# Antibody Fv design against Q9YH85

The target is the protein with UniProt accession Q9YH85.

Target sequence: ASCIVSGYGHYLTFDGFSFDFQSSCALVLCTTIHGACERSDTFPTFTVTVTAKNEDRDTSLACVVKQVEVEVFNYYIVIHRAYKYTVMINNERLYLPLKLGQGKVNIFAFGFHIVVETDFGLKVVYDWKTFLSVTIPRSFQNLTYGLCGRYNGNPDDDLVAAGGTPRFGVTDFVQSWAKRDTFCR

Starting Fv, numbered sequentially along each chain: VH: QVQLVQSGAEVKKPGSSVKVSCKASGGTFSSYFMNWVRQAPGQGLEWIGGIIPIFDTADYNAKFQGRVTITVDKSTTTAYMELSSLRSEDTAVYFCARESGDEYYYGMDVWGQGTTVTVSS VL: DIQMTQSPSSLSASVGDRVTITCKASQSIYSYVAWYQQKPGKAPKFLIYAASSLQSGVPDRFSGSGSGTDFTLTISSLQPEDFATYFCQQSYDSPYTFGQGTKLEIK

Computed backbone of the complex, before any changes:
């Protein structure tokens, strides 16, 4: 299944629920790490975080994907639109293509996109502008949280905040998935 | 095993249009980056544009912007390239060629057989 | 657009020779270079990607090297089936661009 972020703050969850929200916060799109949940020894853990750029004028109609972060295995991968076809890996800037951990993570260019792909089927695709997709295999059903929802076939429960309780409205939902140590609106 | 099979040769008059098809078999068509490349007689290779079917987004060489449309039909795993307002210098062999989204080759690893388009009065 | 300049435009060589074809990009393209072989009347055949990685099924007498702006295709011991035209291609940014080709002929 795929979760999509597209221009002007448009989100489509794994279960097909769509919503609009514009924020400059770093937002958790998809994570297998949530609260007191114990990591599975049978599943790799990961987190994908997106940061959008807004025109800060009280009304913003333009939104680009500024930065994508992928945390997987022992790698912290930062992809920033200003540094096309490079990535930060554990605070070191490296040029594509990259094969990490003997193929556990591959990072490469494809069709004017950057692709991050893992050996367990996580795929993150970013066009350096407004399009971001996160694809995960069916084995992660009911194992994911974040703005991309629960991946349980039910779009009606995709607005579940970090804590498992449905939120009223998109604003509360999105704010619950903002990284707490970022300064943002 | 991925194969690309293109439509047959075409003879066209200046000012008309041509639409070349490229049918893919094997692989995961929706994740290809399907490219169109042409070669005039005795000349080198020139990229026209390409499309990723799953994103339904096409990118074009600015030289052809406004005259070329690249599309896909996912149900028949077929890509199309339509070039309008043909001129004699558009006489060339037109190739489709894919980059795989499932294999991390930075290049076009499978090519169609080519379609000869001749533009003459 | 990123220009790719190949040299030489043609080359005469004998079976067994070591041949070298160069390709220069008009700006840094890191290692985003592919090499293709084309015989008359045929589609190009993919040889090398990422400047130096050999495509499966390509004989190991073919090798690629370089990064930044300067790239080289080397055939270590030329065989009869290697007489063809060779193209480099930058795969870094839109539009994709090719070198003008190097025709490798039998001496």
């Amino acid at each position: 299944a795929s979760c999509i972020v597209s221009g002007y703050g448009h989100y489509l969850t794994f279960d097909g629920f769509s919503f609009d929200f514009q924020s400059s916060c770093a937002l958790v799109l998809c994570t297998t790490i949530h609260g007191a949940c114990e990591r599975s020894d049978t599943f790799p853990t990961f987190t994908v975080t997106v940061t959008a750029k807004n025109e800060d004028r009280d009304t913003s109609l333009a939104c680009v994907v500024k930065q994508v972060e992928v945390e997987v295995f022992n790698y912290y991968i930062v992809i920033h639109r200003a540094y096309k076809y490079t990535v930060m890996i554990n605070n070191e800037r490296l040029y594509l293509p990259l094969k990490l951990g003997q193929g556990k993570v591959n990072i490469f260019a494809f069709g004017f996109h950057i692709v991050v792909e893992t050996d367990f089927g996580l795929k993150v695709v970013y066009d350096w502008k407004t399009f971001l997709s996160v694809t995960i295999p069916r084995s992660f059903q009911n194992l994911t949280y974040g703005l991309c929802g629960r991946y349980n076939g039910n779009p009606d429960d995709d607005l579940v905040a970090a804590g498992g309780t449905p939120r009223f409205g998109v604003t509360d939902f999105v704010q619950s998935w903002a990284k707490r140590d970022t300064f943002c609106r | 095993q991925v194969q690309l099979v293109q439509s047959g040769a075409e003879v066209k008059k200046p000012g008309s249009s041509v639409k070349v098809s490229c049918k893919a078999s094997g692989g995961t068509f929706s994740s290809y980056f399907m490219n169109w490349v042409r070669q005039a007689p005795g000349q080198g290779l020139e990229w026209i544009g390409g499309i990723i079917p799953i994103f339904d987004t096409a990118d074009y060489n600015a030289k052809f912007q406004g005259r070329v449309t690249i599309t896909v039909d996912k149900s028949t795993t077929t890509a199309y390239m339509e070039l309008s307002s043909l001129r004699s210098e558009d006489t060339a062999v037109y190739f489709c060629a894919r980059e795989s989204g499932d294999e991390y080759y930075y290049g076009m690893d499978v090519w169609g057989q080519g379609t000869t388009v001749t533009v003459s009065s | 657009d990123i220009q790719m300049t190949q040299s030489p435009s043609s080359l005469s060589a004998s079976v067994g020779d070591r041949v070298t074809i160069t390709c220069k990009a008009s700006q840094s393209i890191y290692s985003y270079v592919a090499w293709y072989q084309q015989k008359p009347g045929k589609a190009p055949k993919f040889l090398i990607y990422a400047a130096s990685s050999l495509q499966s099924g390509v004989p190991d007498r073919f090798s690629g090297s370089g990064s930044g702006t300067d790239f080289t295709l080397t055939i270590s011991s030329l065989q009869p089936e290697d007489f063809a035209t060779y193209f480099c291609q930058q795969s870094y940014d839109s539009p994709y661009t090719f070198g003008q080709g190097t025709k490798l002929e039998i001496k």

All structures and binding outcomes here are predictions from a computer model of the interface, not measurements.

## Heavy CDR1, heavy CDR2 and the light-chain loops

The first variant combines heavy F33Y, which adds a hydroxyl to a CDR1 ring, with heavy D59V, which makes an acidic CDR2 position hydrophobic. The starting design has no reliable placement on the target, so neither old residue has known partners. Predicted binding stays just as poor, and the placement remains uncertain.

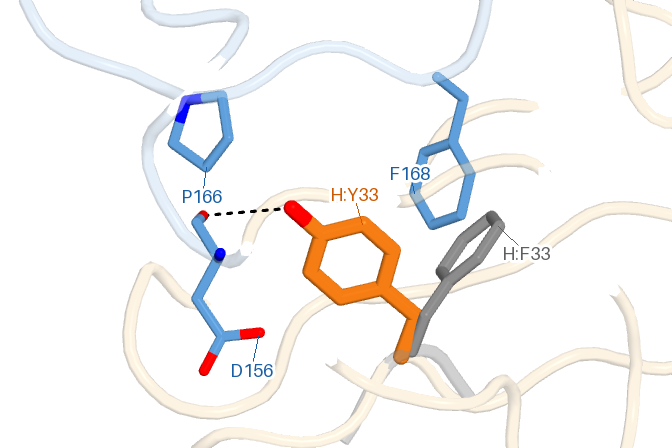
Heavy F33Y is shown with the old binder laid onto the new pose, the old side chain in gray, the new one in orange, and target D156, P166 and F168 in blue. Only one of the repeated predictions is pictured each time, with dashes for its possible hydrogen bonds; the description keeps to bonds found in a majority of the models.

The next variant, again made from the start, shortens a CDR1 side chain with heavy N35S, removes a charge with heavy D59N and adds one in light CDR2 with light A50D. The prediction is no better, and there are no trustworthy contacts to interpret.

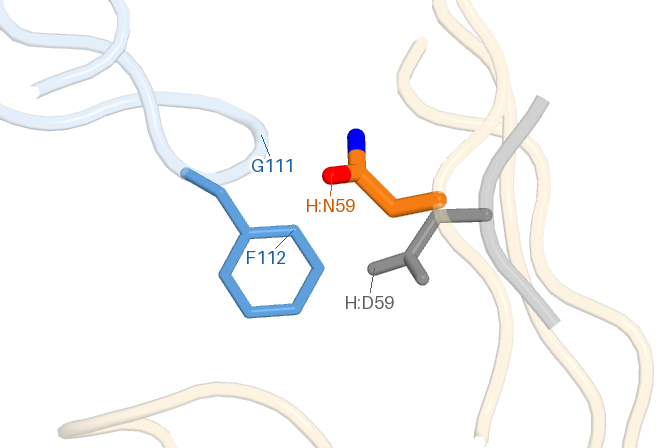
Heavy D59N is shown with target G111 and F112.

Heavy N35S and D59N are then tried with light S91H, which puts an imidazole ring in light CDR3. Modelled binding is equally weak, and the Fv still has no settled site.

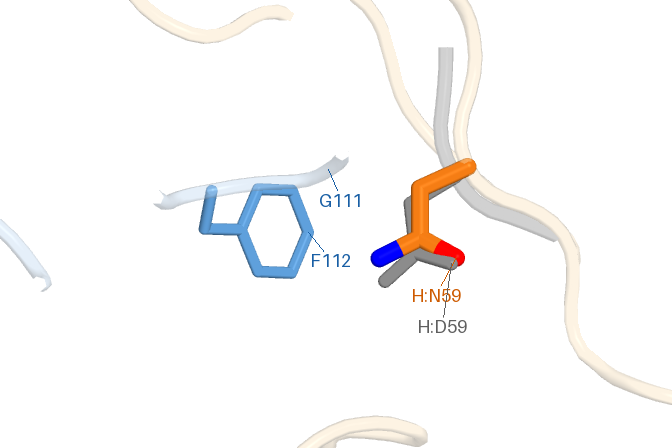
Heavy D59N appears with target G111 and F112, the old binder overlaid on the new pose.

Another variant pairs heavy D59N with heavy N35H, a larger polar residue in CDR1. It brings neither a predicted gain nor a loss, and no dependable pose. The starting Fv remains the best design so far.

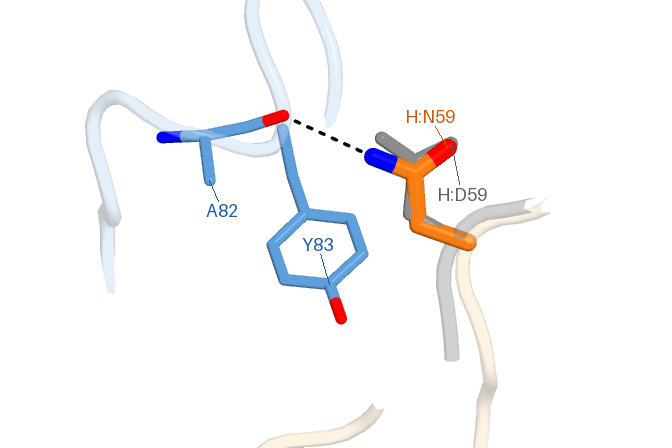
Heavy D59N is drawn with target A82 and Y83, the old binder superimposed on the new pose.

## Heavy CDR3 and CDR2

Heavy D102R reverses a charge in CDR3, while heavy Y105S trades a bulky ring in the same loop for a small polar group. What the old residues touch is unknown. This variant is predicted to bind more tightly and becomes the best design so far. Its pose is still uncertain, so contacts cannot explain the gain, and neither edit can be credited alone.

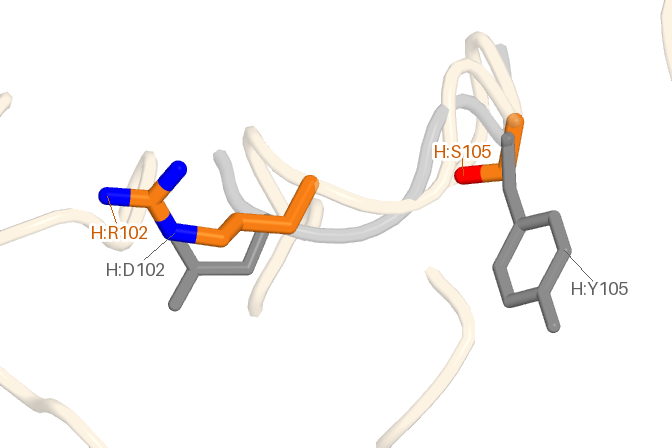
Heavy D102R and Y105S are shown with the old binder laid onto the new pose and no target residue near enough to draw.

With both edits carried forward, heavy D59R reverses the charge of the CDR2 aspartate, whose partners are still undefined. Predicted binding is about the same, and the edit is dropped. The model offers no firm contacts for the arginine.

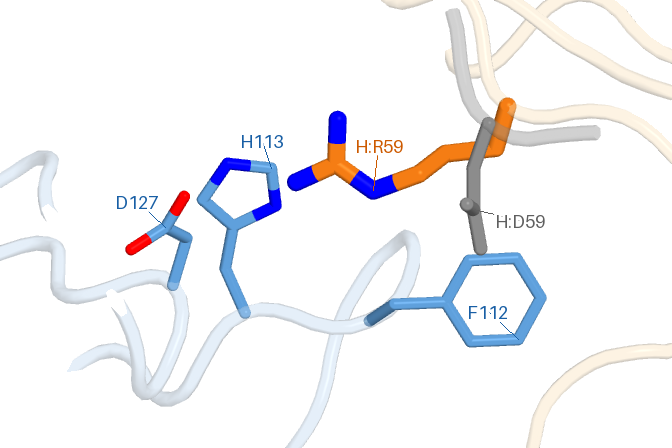
Heavy D59R is shown with target F112, H113 and D127.

Heavy D59N is next combined with heavy S105P, which restricts the CDR3 backbone. Neither old residue can be placed against the target. The result is a predicted loss. Without a reliable structure, it is unclear which edit is responsible or why.

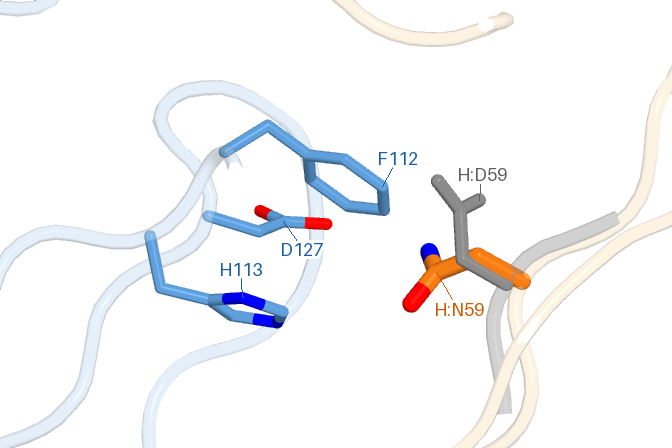
Heavy D59N appears with target F112, H113 and D127, the old binder overlaid on the new pose.

Heavy T57Y puts a large aromatic in place of a small CDR2 threonine with no established contacts. The variant is predicted to bind more weakly, though with some doubt, and threonine stays. The extra bulk may be hard to accommodate, but the pose is too uncertain to tell.

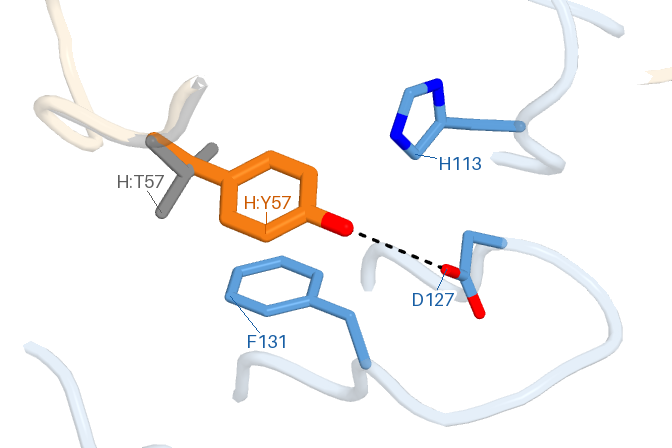
Heavy T57Y is drawn with target H113, D127 and F131, the old binder superimposed on the new pose.

## The CDR1 and CDR3 loops of both chains

Heavy S31W in CDR1 and heavy G101Y in CDR3 add aromatic rings, while light Y30L swaps a CDR1 ring for an aliphatic side chain. None of the old residues has assignable contacts. A large predicted gain follows, and all three edits enter the best design so far.

The Fv now has a defined pose. Heavy Y101 lies against target strand residues F108, F110, V115 and E117, and hydrogen-bonds to that glutamate. Heavy W31 rests on target K123, and light L30 meets target Y95. Tyrosine plausibly suits its patch because the ring covers hydrophobic side chains while the hydroxyl reaches a carboxylate, although this variant does not separate the three contributions.

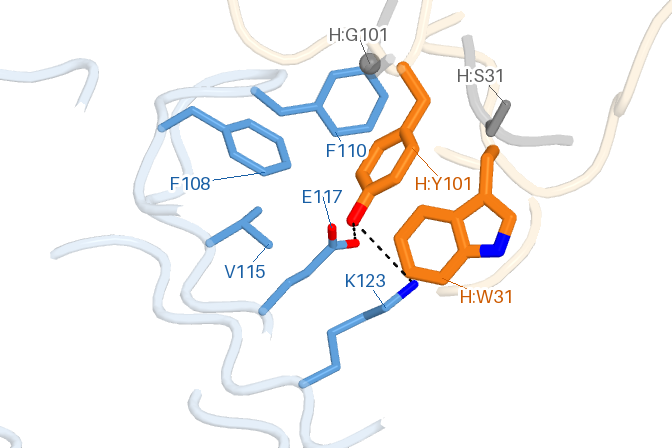
Heavy G101Y and S31W are shown with target F108, F110, V115, E117 and K123.

Heavy E103V and light S94N alter both CDR3 loops. Heavy E103 hydrogen-bonds to target N106 and lies against both it and target F108, while light S94 touches target F112. Predicted binding barely moves, and neither edit is kept. Valine retains the packing without the hydrogen bond, and asparagine still meets target F112. Elsewhere, heavy W31 reaches target V125 and heavy Y106 leaves target A109. The lost hydrogen bond appears to be dispensable.

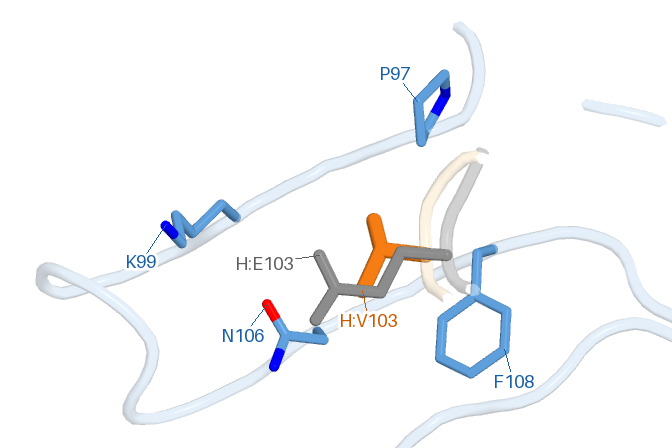
Heavy E103V is shown with target P97, K99, N106 and F108.

The next variant makes three CDR3 edits: heavy Y101M, heavy Y104W and light Y96K. Beforehand, heavy Y101 covers target F108, F110 and V115 and bonds to target E117, heavy Y104 rests on target P97, and light Y96 contacts target F112. The prediction is essentially level, so the tyrosines stay.

Methionine keeps the hydrophobic contacts and exchanges target E117 for K123. Tryptophan spreads from target P97 onto N106 and F108, and lysine still lies against target F112. Heavy W31, I52 and E99 also pick up target V125, H113 and F110, respectively. Either the added packing offsets the missing hydrogen bond, or hydrophobic coverage may be what matters most at heavy 101.

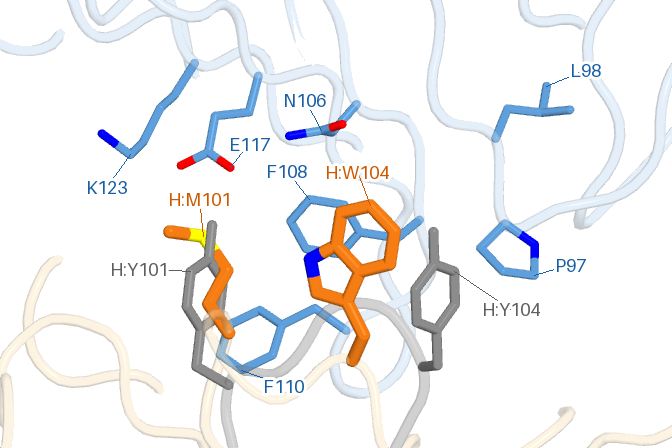
Heavy Y101M and Y104W are shown with target P97, L98, N106, F108, F110, E117 and K123.

Heavy E103S, paired with light S94N, shortens the residue that meets target N106 and F108 and enlarges the one beside target F112. Computed binding shows no real change, and the edits are set aside. Heavy S103 has no lasting contact, light N94 keeps target F112, and heavy R102 now leans on target F108. Together with the valine result, this suggests that the glutamate contributes little, or that a neighbour can compensate for it.

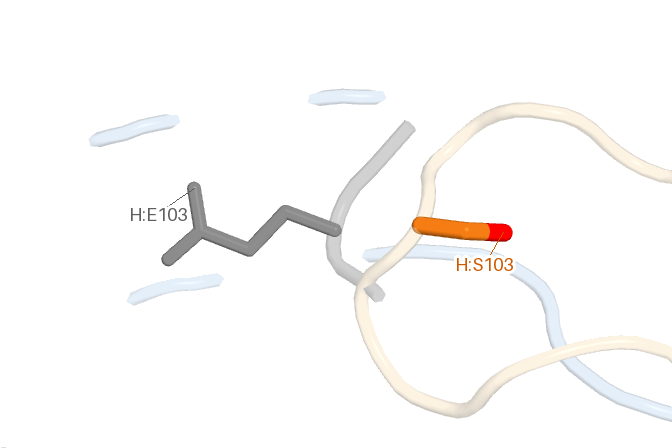
Heavy E103S is shown with the old binder laid onto the new pose and no target residue close enough to draw.

## The heavy-chain loops around target F110 and K123

Heavy W31S removes the ring resting on target K123 and restores the original serine. It comes with heavy S105P, at a position with no persistent target contact. The variant is predicted to bind more tightly and becomes the best design so far.

Heavy S31 only grazes target F110, and heavy P105 just brushes target P97. In CDR2, heavy I52 gains target G111, while heavy F55 leaves target F131 and settles against target F110 and V115. Heavy Y106 loses target A109. The gain may therefore be indirect, arising from a better seating of CDR2. Proline at heavy 105 also features in the earlier predicted loss with heavy D59N, so it cannot be called favorable on its own.

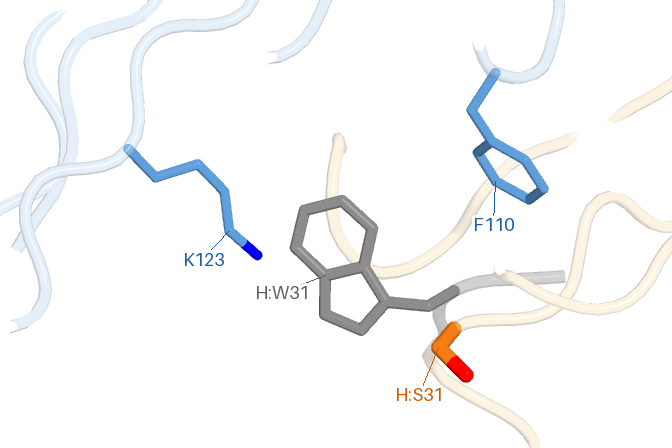
Heavy W31S is shown with target F110 and K123.

Heavy I54E and A58T in CDR2 are combined with light S94N. Heavy I54 makes only glancing contact with target K123, heavy A58 has no steady partner, and light S94 sits against target F112. Predicted binding is about unchanged, and the edits are not carried forward.

Heavy E54 forms a salt bridge with target K123 but also approaches the negatively charged target E117, so attraction and repulsion may cancel. Heavy T58 makes no stable contact, and light N94 keeps target F112. Heavy T57, D59 and R102 gain target H113, F112 and F108, respectively, while heavy I52, F55 and Y101 lose target G111, H113 and F108.

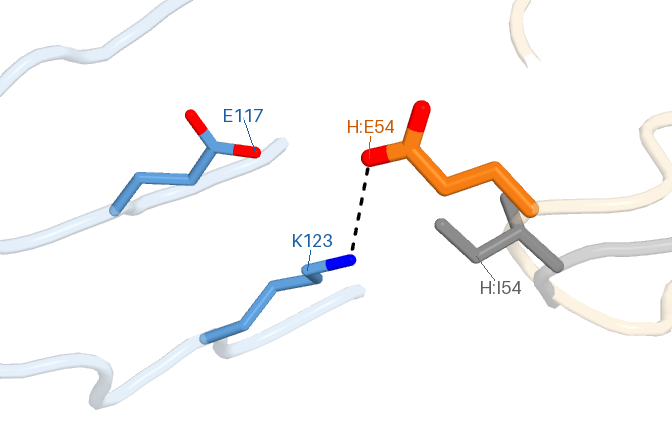
Heavy I54E is shown with target E117 and K123.

## The whole interface

The best design overall carries heavy G101Y, D102R and Y105P, with light Y30L. It is predicted to bind far more tightly than the start, and its interface is modelled with moderate confidence.

Final Fv: VH: QVQLVQSGAEVKKPGSSVKVSCKASGGTFSSYFMNWVRQAPGQGLEWIGGIIPIFDTADYNAKFQGRVTITVDKSTTTAYMELSSLRSEDTAVYFCARESYREYPYGMDVWGQGTTVTVSS VL: DIQMTQSPSSLSASVGDRVTITCKASQSILSYVAWYQQKPGKAPKFLIYAASSLQSGVPDRFSGSGSGTDFTLTISSLQPEDFATYFCQQSYDSPYTFGQGTKLEIK

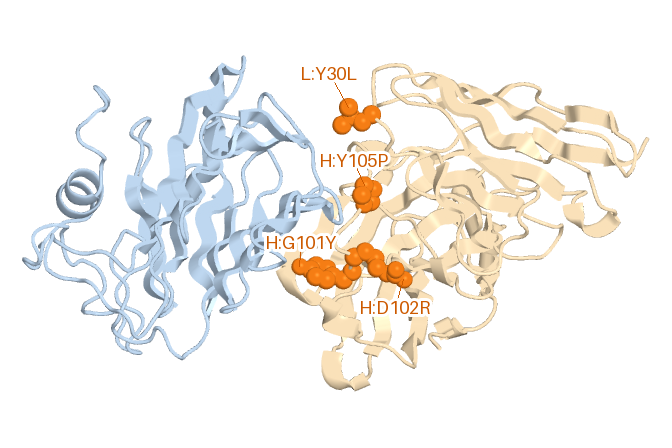
The final complex is shown with the target in pale blue, the binder in pale orange, and side chains that differ from the start as orange spheres.

The predictions favor hydrophobic and aromatic coverage of target F108, F110 and F112. Heavy Y101 covers the first two and hydrogen-bonds to target E117, though methionine is tolerated alongside other edits. Heavy F33, I52 and F55 gather around target F110, while heavy F33, heavy framework W47, and light S94 and Y96 surround target F112.

The light chain holds a second patch. Light L30 meets target Y85 and Y95, light Y32 lies on target Y85, light Y92 makes backbone hydrogen bonds with target K84 and Y85, and acidic light D93 pairs with target K84. These roles rest on modelled contacts rather than isolated edits.

Heavy 103 and light 94 appear permissive, even though heavy E103 forms a salt bridge with target K99 in the final model. The predictions favor a small residue at heavy 31 together with proline at heavy 105, and probably threonine over tyrosine at heavy 57. They give no reason to edit heavy D59, or to pursue a salt bridge to target K123 with an acid that also lands beside target E117.